Scientist: The target is a transcription factor domain-containing protein from Fusarium oxysporum.

Target sequence: MQRSPHLANAPNRMLLYPKTHREIETVERLDRQLRFWEDSLPDICTYRSPVELPDPRDQRVYVVLHQIILNLVHQAAISTLHRPNAKATIRGNPAAASSSQLSSLKVIHATHSIAHMAADLGRLRLDGYLPSAAVTALIPAILTLITKWKESNSDQARQELMRNIVDCRLALEKLRQVYSGGEYGAHMIRVALGYESTVMQNDKG

Starting binder: MSEIKKRLMEIIPDLKEVISNRKDDLEEAFKDFKKNGSDDDLIDFLYVFFDLPLLLYLLSFVKAKAKQA

Colleague: The structures and binding changes all come from computation, with nothing measured.

Scientist: In the binder's first helix, R7 hydrogen-bonds to target Q33 and rests on F36, while E17 forms a salt bridge with target R22 and a hydrogen bond with T26. Is the R7K, E17Q variant worth pursuing?

Colleague: No, it is predicted to bind far worse. K7 makes no lasting contact and Q17 only grazes T26. Both positions lose their hold, so either could be responsible.

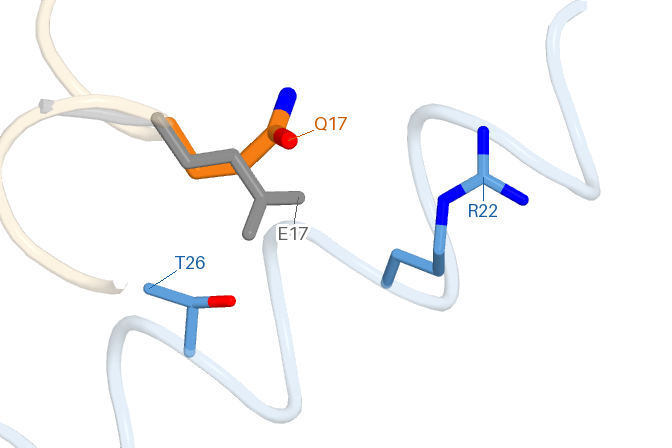
E17Q beside target R22 and T26, with the old side chain gray, the new one orange and target residues blue. Only one of the repeated predictions is pictured each time, with dashes for its possible hydrogen bonds; only those that persist from model to model count as bonds in the text.

Scientist: In the second helix, I43 skims target L143, T147, K150 and A192, and L55 lies against T80. Weaker or stronger with I43M and L55M?

Colleague: Weaker, in the prediction. M43 settles on L143 and M55 reaches both T80 and L81. Binder Y47 trades its hydrogen bond to target T144 for one to T147, so the longer side chains may disturb a neighbor's fit.

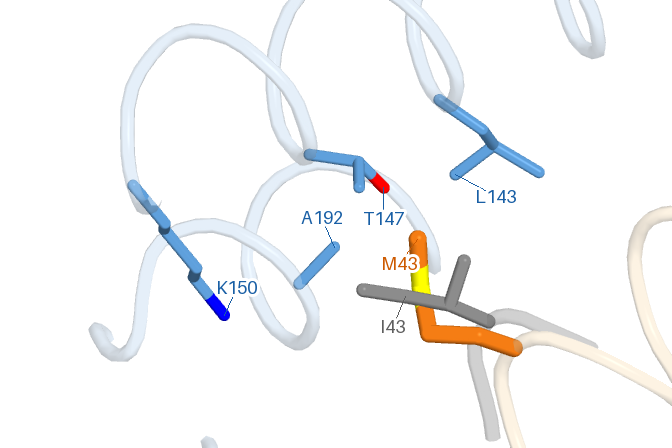
I43M with target L143, T147, K150 and A192.

Scientist: How does R7Y with L42A compare with the working design? R7 meets target Q33 and F36, and L42, in the second helix, touches V191.

Colleague: Its predicted affinity falls short. Y7 contacts Q33 and F36, hydrogen-bonding to the Q33 backbone, while A42 merely brushes M188. Lost hydrophobic contact could matter, but the pair hides each substitution's share.

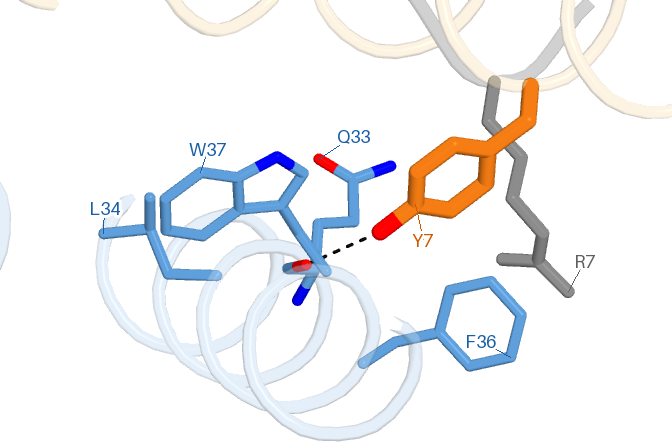
R7Y with target Q33, L34, F36 and W37.

Scientist: The binder's own R22, in the first helix, hydrogen-bonds to the backbone of target T80 and leans on P84. Does R22F improve binding?

Colleague: No, it is a predicted regression. F22 lies against T80 and P84, but its ring cannot supply that hydrogen bond, which probably outweighs the packing gained here and elsewhere.

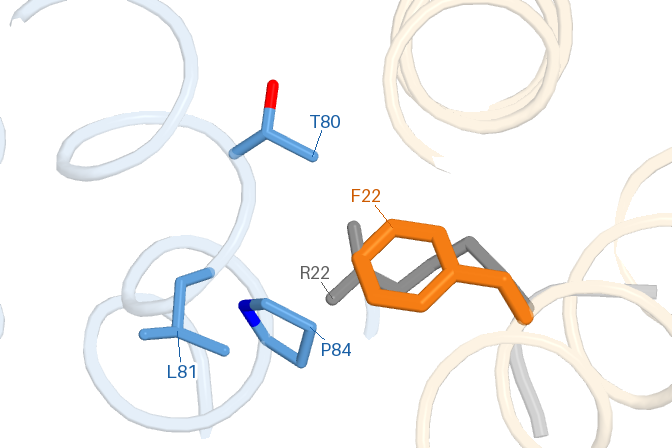
R22F with target T80, L81 and P84.

Scientist: D14, in the first helix, sits against target T26 and L30 and forms a salt bridge with R29. I43 only skims the surface around L143. Is D14E with I43P worth pursuing?

Colleague: No, computed binding is far worse, and the binder's placement is too uncertain to read contacts. Proline can disrupt a helix, but this pair doesn't show that it is the cause.

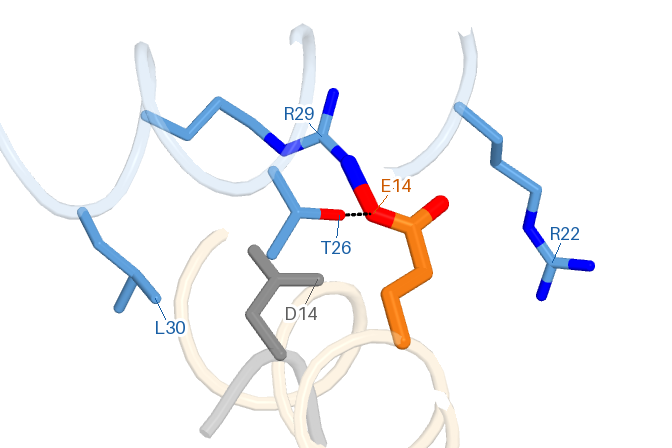
D14E with target R22, T26, R29 and L30.

Scientist: Weaker or stronger with R7Y alone, replacing the arginine at target Q33 and F36?

Colleague: Predicted weaker, so this substitution is costly even without L42A. Y7 hydrogen-bonds to the Q33 backbone and touches Q33, F36 and W37. Arginine's particular hydrogen bonding may suit Q33 better than either tyrosine or lysine does.

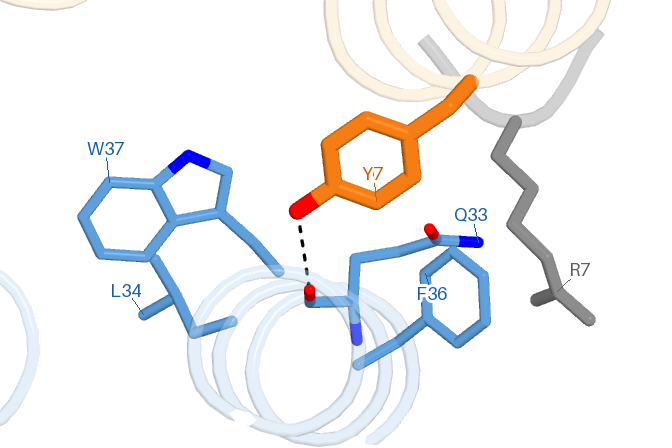
R7Y with target Q33, L34, F36 and W37.

Scientist: D25, in the first helix, has no lasting contact with the target. How does D25Y compare with the working design?

Colleague: It outperforms it in the prediction and becomes the working design. Y25 hydrogen-bonds to target E23 and lies against E23 and P84. Tyrosine likely helps by spanning the gap, offering a ring to the proline and a hydroxyl to an acid that aspartate would repel.

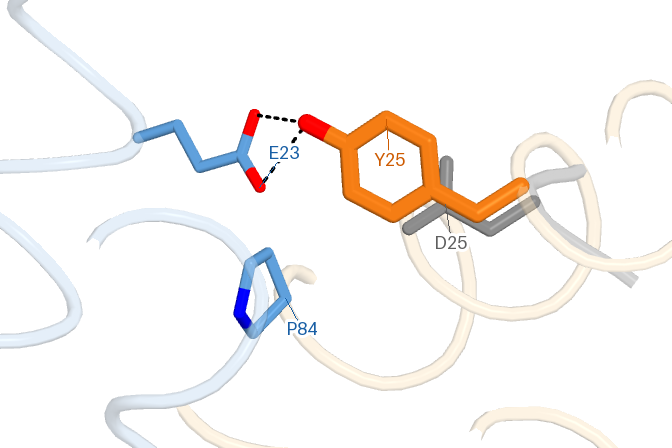
D25Y with target E23 and P84.

Scientist: N21, in the first helix, touches target E23. F50, in the second, rests on I139, P140 and Y184. Are N21G and F50L an improvement?

Colleague: No, modelled binding declines. G21 loses its contact, L50 keeps I139 and P140 but misses Y184, and binder R7 loses its hydrogen bond to Q33. Less packing and glycine's poor helix propensity are both plausible causes.

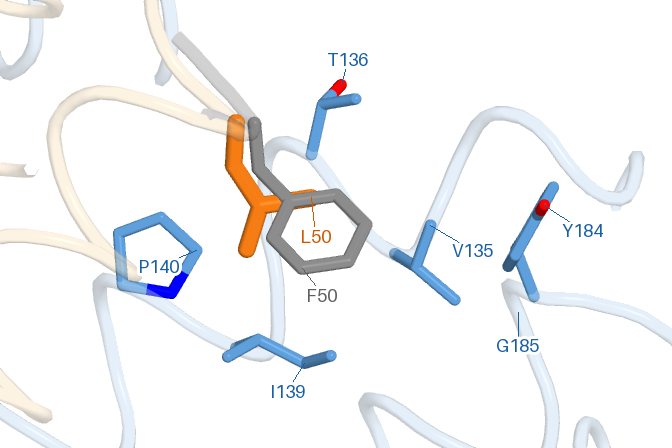
F50L with target V135, T136, I139, P140, Y184 and G185.

Scientist: E17 engages target R22 and T26, and L58, in the second helix, touches A77. Is E17D with L58E worth pursuing?

Colleague: No, it is expected to bind worse. D17 keeps the charge but seems too short to hold its partners. E58 still meets A77, placing a charge against a nonpolar residue, which may add to the cost.

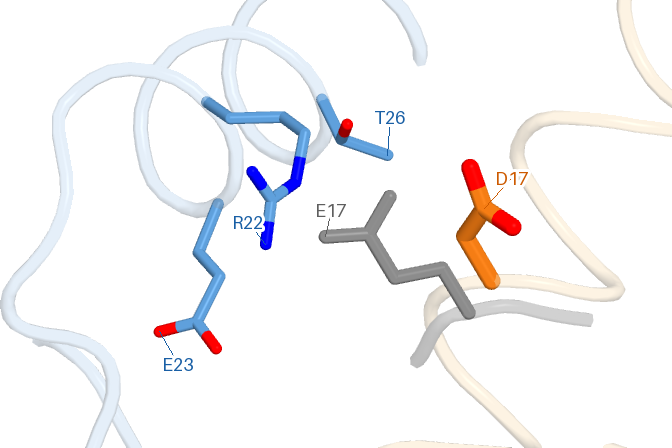
E17D with target R22, E23 and T26.

Scientist: Weaker or stronger with D14E alone, where aspartate meets target T26, R29 and L30?

Colleague: Much weaker, by prediction, so the earlier loss with I43P need not have come from the proline. E14 keeps the R29 salt bridge and touches all the same residues. Binder L58 leaves target A77 while other contacts form, but these changes don't explain so large a drop.

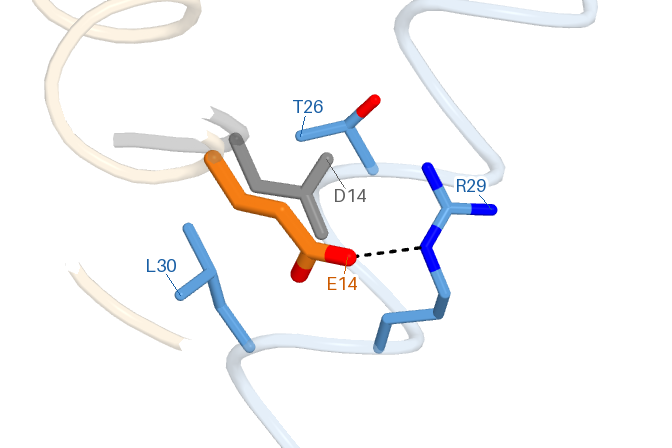
D14E with target T26, R29 and L30.

Scientist: F50 covers target I139, P140 and Y184. Its neighbor D51 hydrogen-bonds to T80 and forms a salt bridge with R83. How does F50L with D51A compare?

Colleague: It falls far short in predicted affinity, with no reliable binding arrangement. Alanine cannot make aspartate's polar bonds, which suggests D51 is an anchor, though F50L clouds that reading.

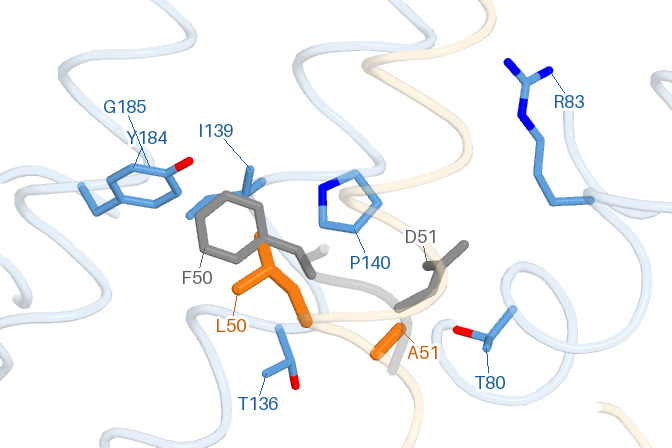
F50L and D51A with target T80, R83, I139, P140 and Y184.

Scientist: Binder R22 contacts the target's T80 backbone and P84, and D44, in the second helix, forms a salt bridge with K87. Do R22K and D44R improve binding?

Colleague: No, the predicted regression is large. K22 loses the backbone bond and puts its positive charge near target R83. R44 touches L15 but gives up the K87 salt bridge. Both probably fit this positively charged region poorly.

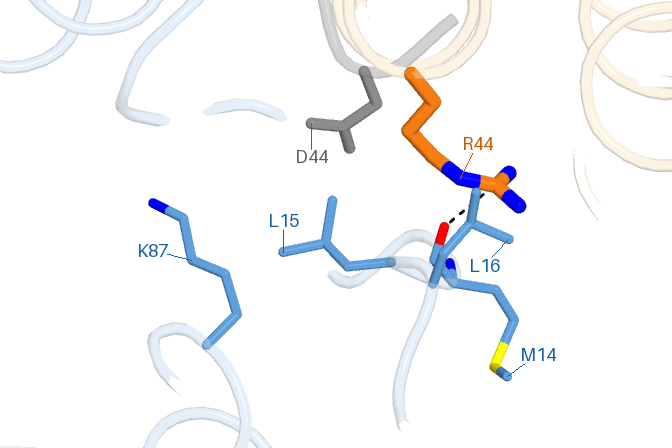
D44R with target M14, L15, L16 and K87.

Scientist: E17 pairs with target R22 and hydrogen-bonds to T26, while D39, in the second helix, has no stable partner. Is E17Y with D39E worth pursuing?

Colleague: Yes, it is predicted to bind better, and both substitutions join the working design. Y17 lies across target R22, E23 and T26 without the old polar bonds, and the longer E39 reaches K150 for a salt bridge. Either could drive the gain. Position 17 may need sustained contact more than negative charge, which would also fit the glutamine and aspartate variants.

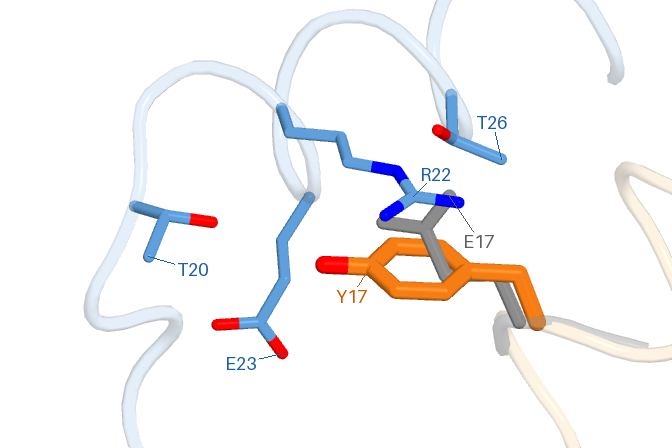
E17Y with target T20, R22, E23 and T26.

Scientist: Later in the second helix, L54 rests on target A76 and T80, and Y57 just grazes V73. Weaker or stronger with L54F and Y57W?

Colleague: Stronger in the prediction, and both are carried forward. F54 covers A76, A77 and T80, while W57 sits against V73 and A133, although binder L58 slips off A77. These small target side chains probably leave room for larger rings, but neither substitution is tested alone.

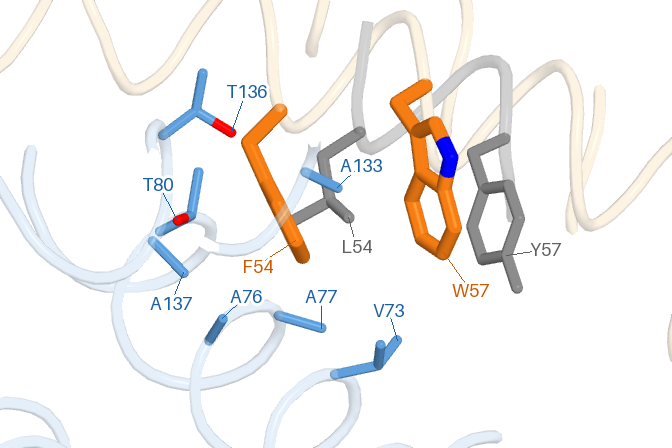
L54F and Y57W with target V73, A76, A77, T80 and A133.

Scientist: L46, in the second helix, touches target L143. How does L46I compare with the working design?

Colleague: It matches it closely in predicted affinity, and leucine stays. I46 contacts L143 and M188, and the binder shifts position. This hydrophobic patch seems to accept either shape.

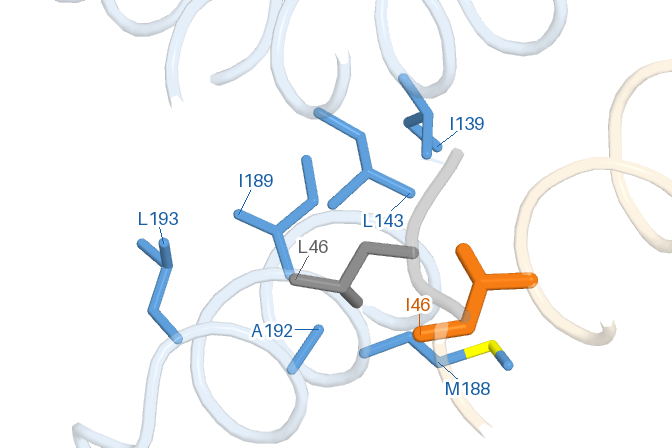
L46I with target I139, L143, M188 and A192.

Scientist: D14 forms a salt bridge with target R29, and D44 with K87. Do D14H and D44E represent an improvement?

Colleague: No, computed binding is worse. H14 touches T26, R29 and L30 without the salt bridge, while E44 keeps its bridge and adds L15. The binder shifts, and its E10 loses a hydrogen bond to target Q33. Position 14 is a plausible culprit given its sensitivity to glutamate, but it isn't isolated here.

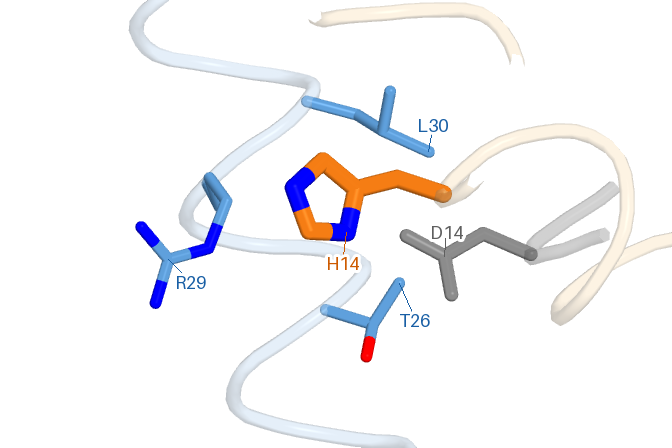
D14H with target T26, R29 and L30.

Scientist: Which design is best overall?

Colleague: The one carrying E17Y, D25Y, D39E, L54F and Y57W. It is predicted to bind far better than the starting binder, with a confidently modelled interface.

Final sequence: MSEIKKRLMEIIPDLKYVISNRKDYLEEAFKDFKKNGSEDDLIDFLYVFFDLPFLLWLLSFVKAKAKQA

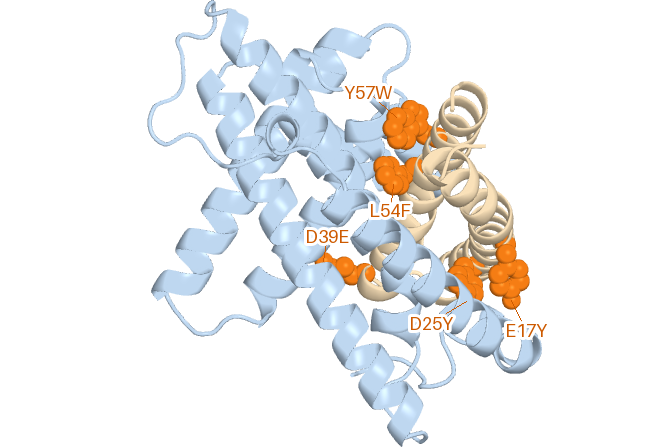
The final complex, with the target pale blue, the binder pale orange and side chains that differ from the start as orange spheres.

Scientist: What does this target want from a binder?

Colleague: Along the first helix, the predictions favor arginine at 7 for target Q33, aspartate at 14 for R29, and arginine at 22 for the T80 backbone. Tyrosine at 25, facing E23 and P84, is the one gain traced to a single substitution. Tyrosine also suits 17, at least alongside E39.

Along the second helix, they favor acids at binder 39, 44 and 51, facing target K150, K87 and R83. Binder Y47 and F50 cover the area around target P140, rings at 54 and 57 cover the patch around V73, A77 and A133, and 46 takes leucine or isoleucine.

They argue against tyrosine at 7, phenylalanine at 22 and even the conservative glutamate at 14. Shortening 17, shrinking 50 and 51, reversing the charge at 44 and putting proline at 43 also look unfavorable, though that evidence comes only from paired substitutions.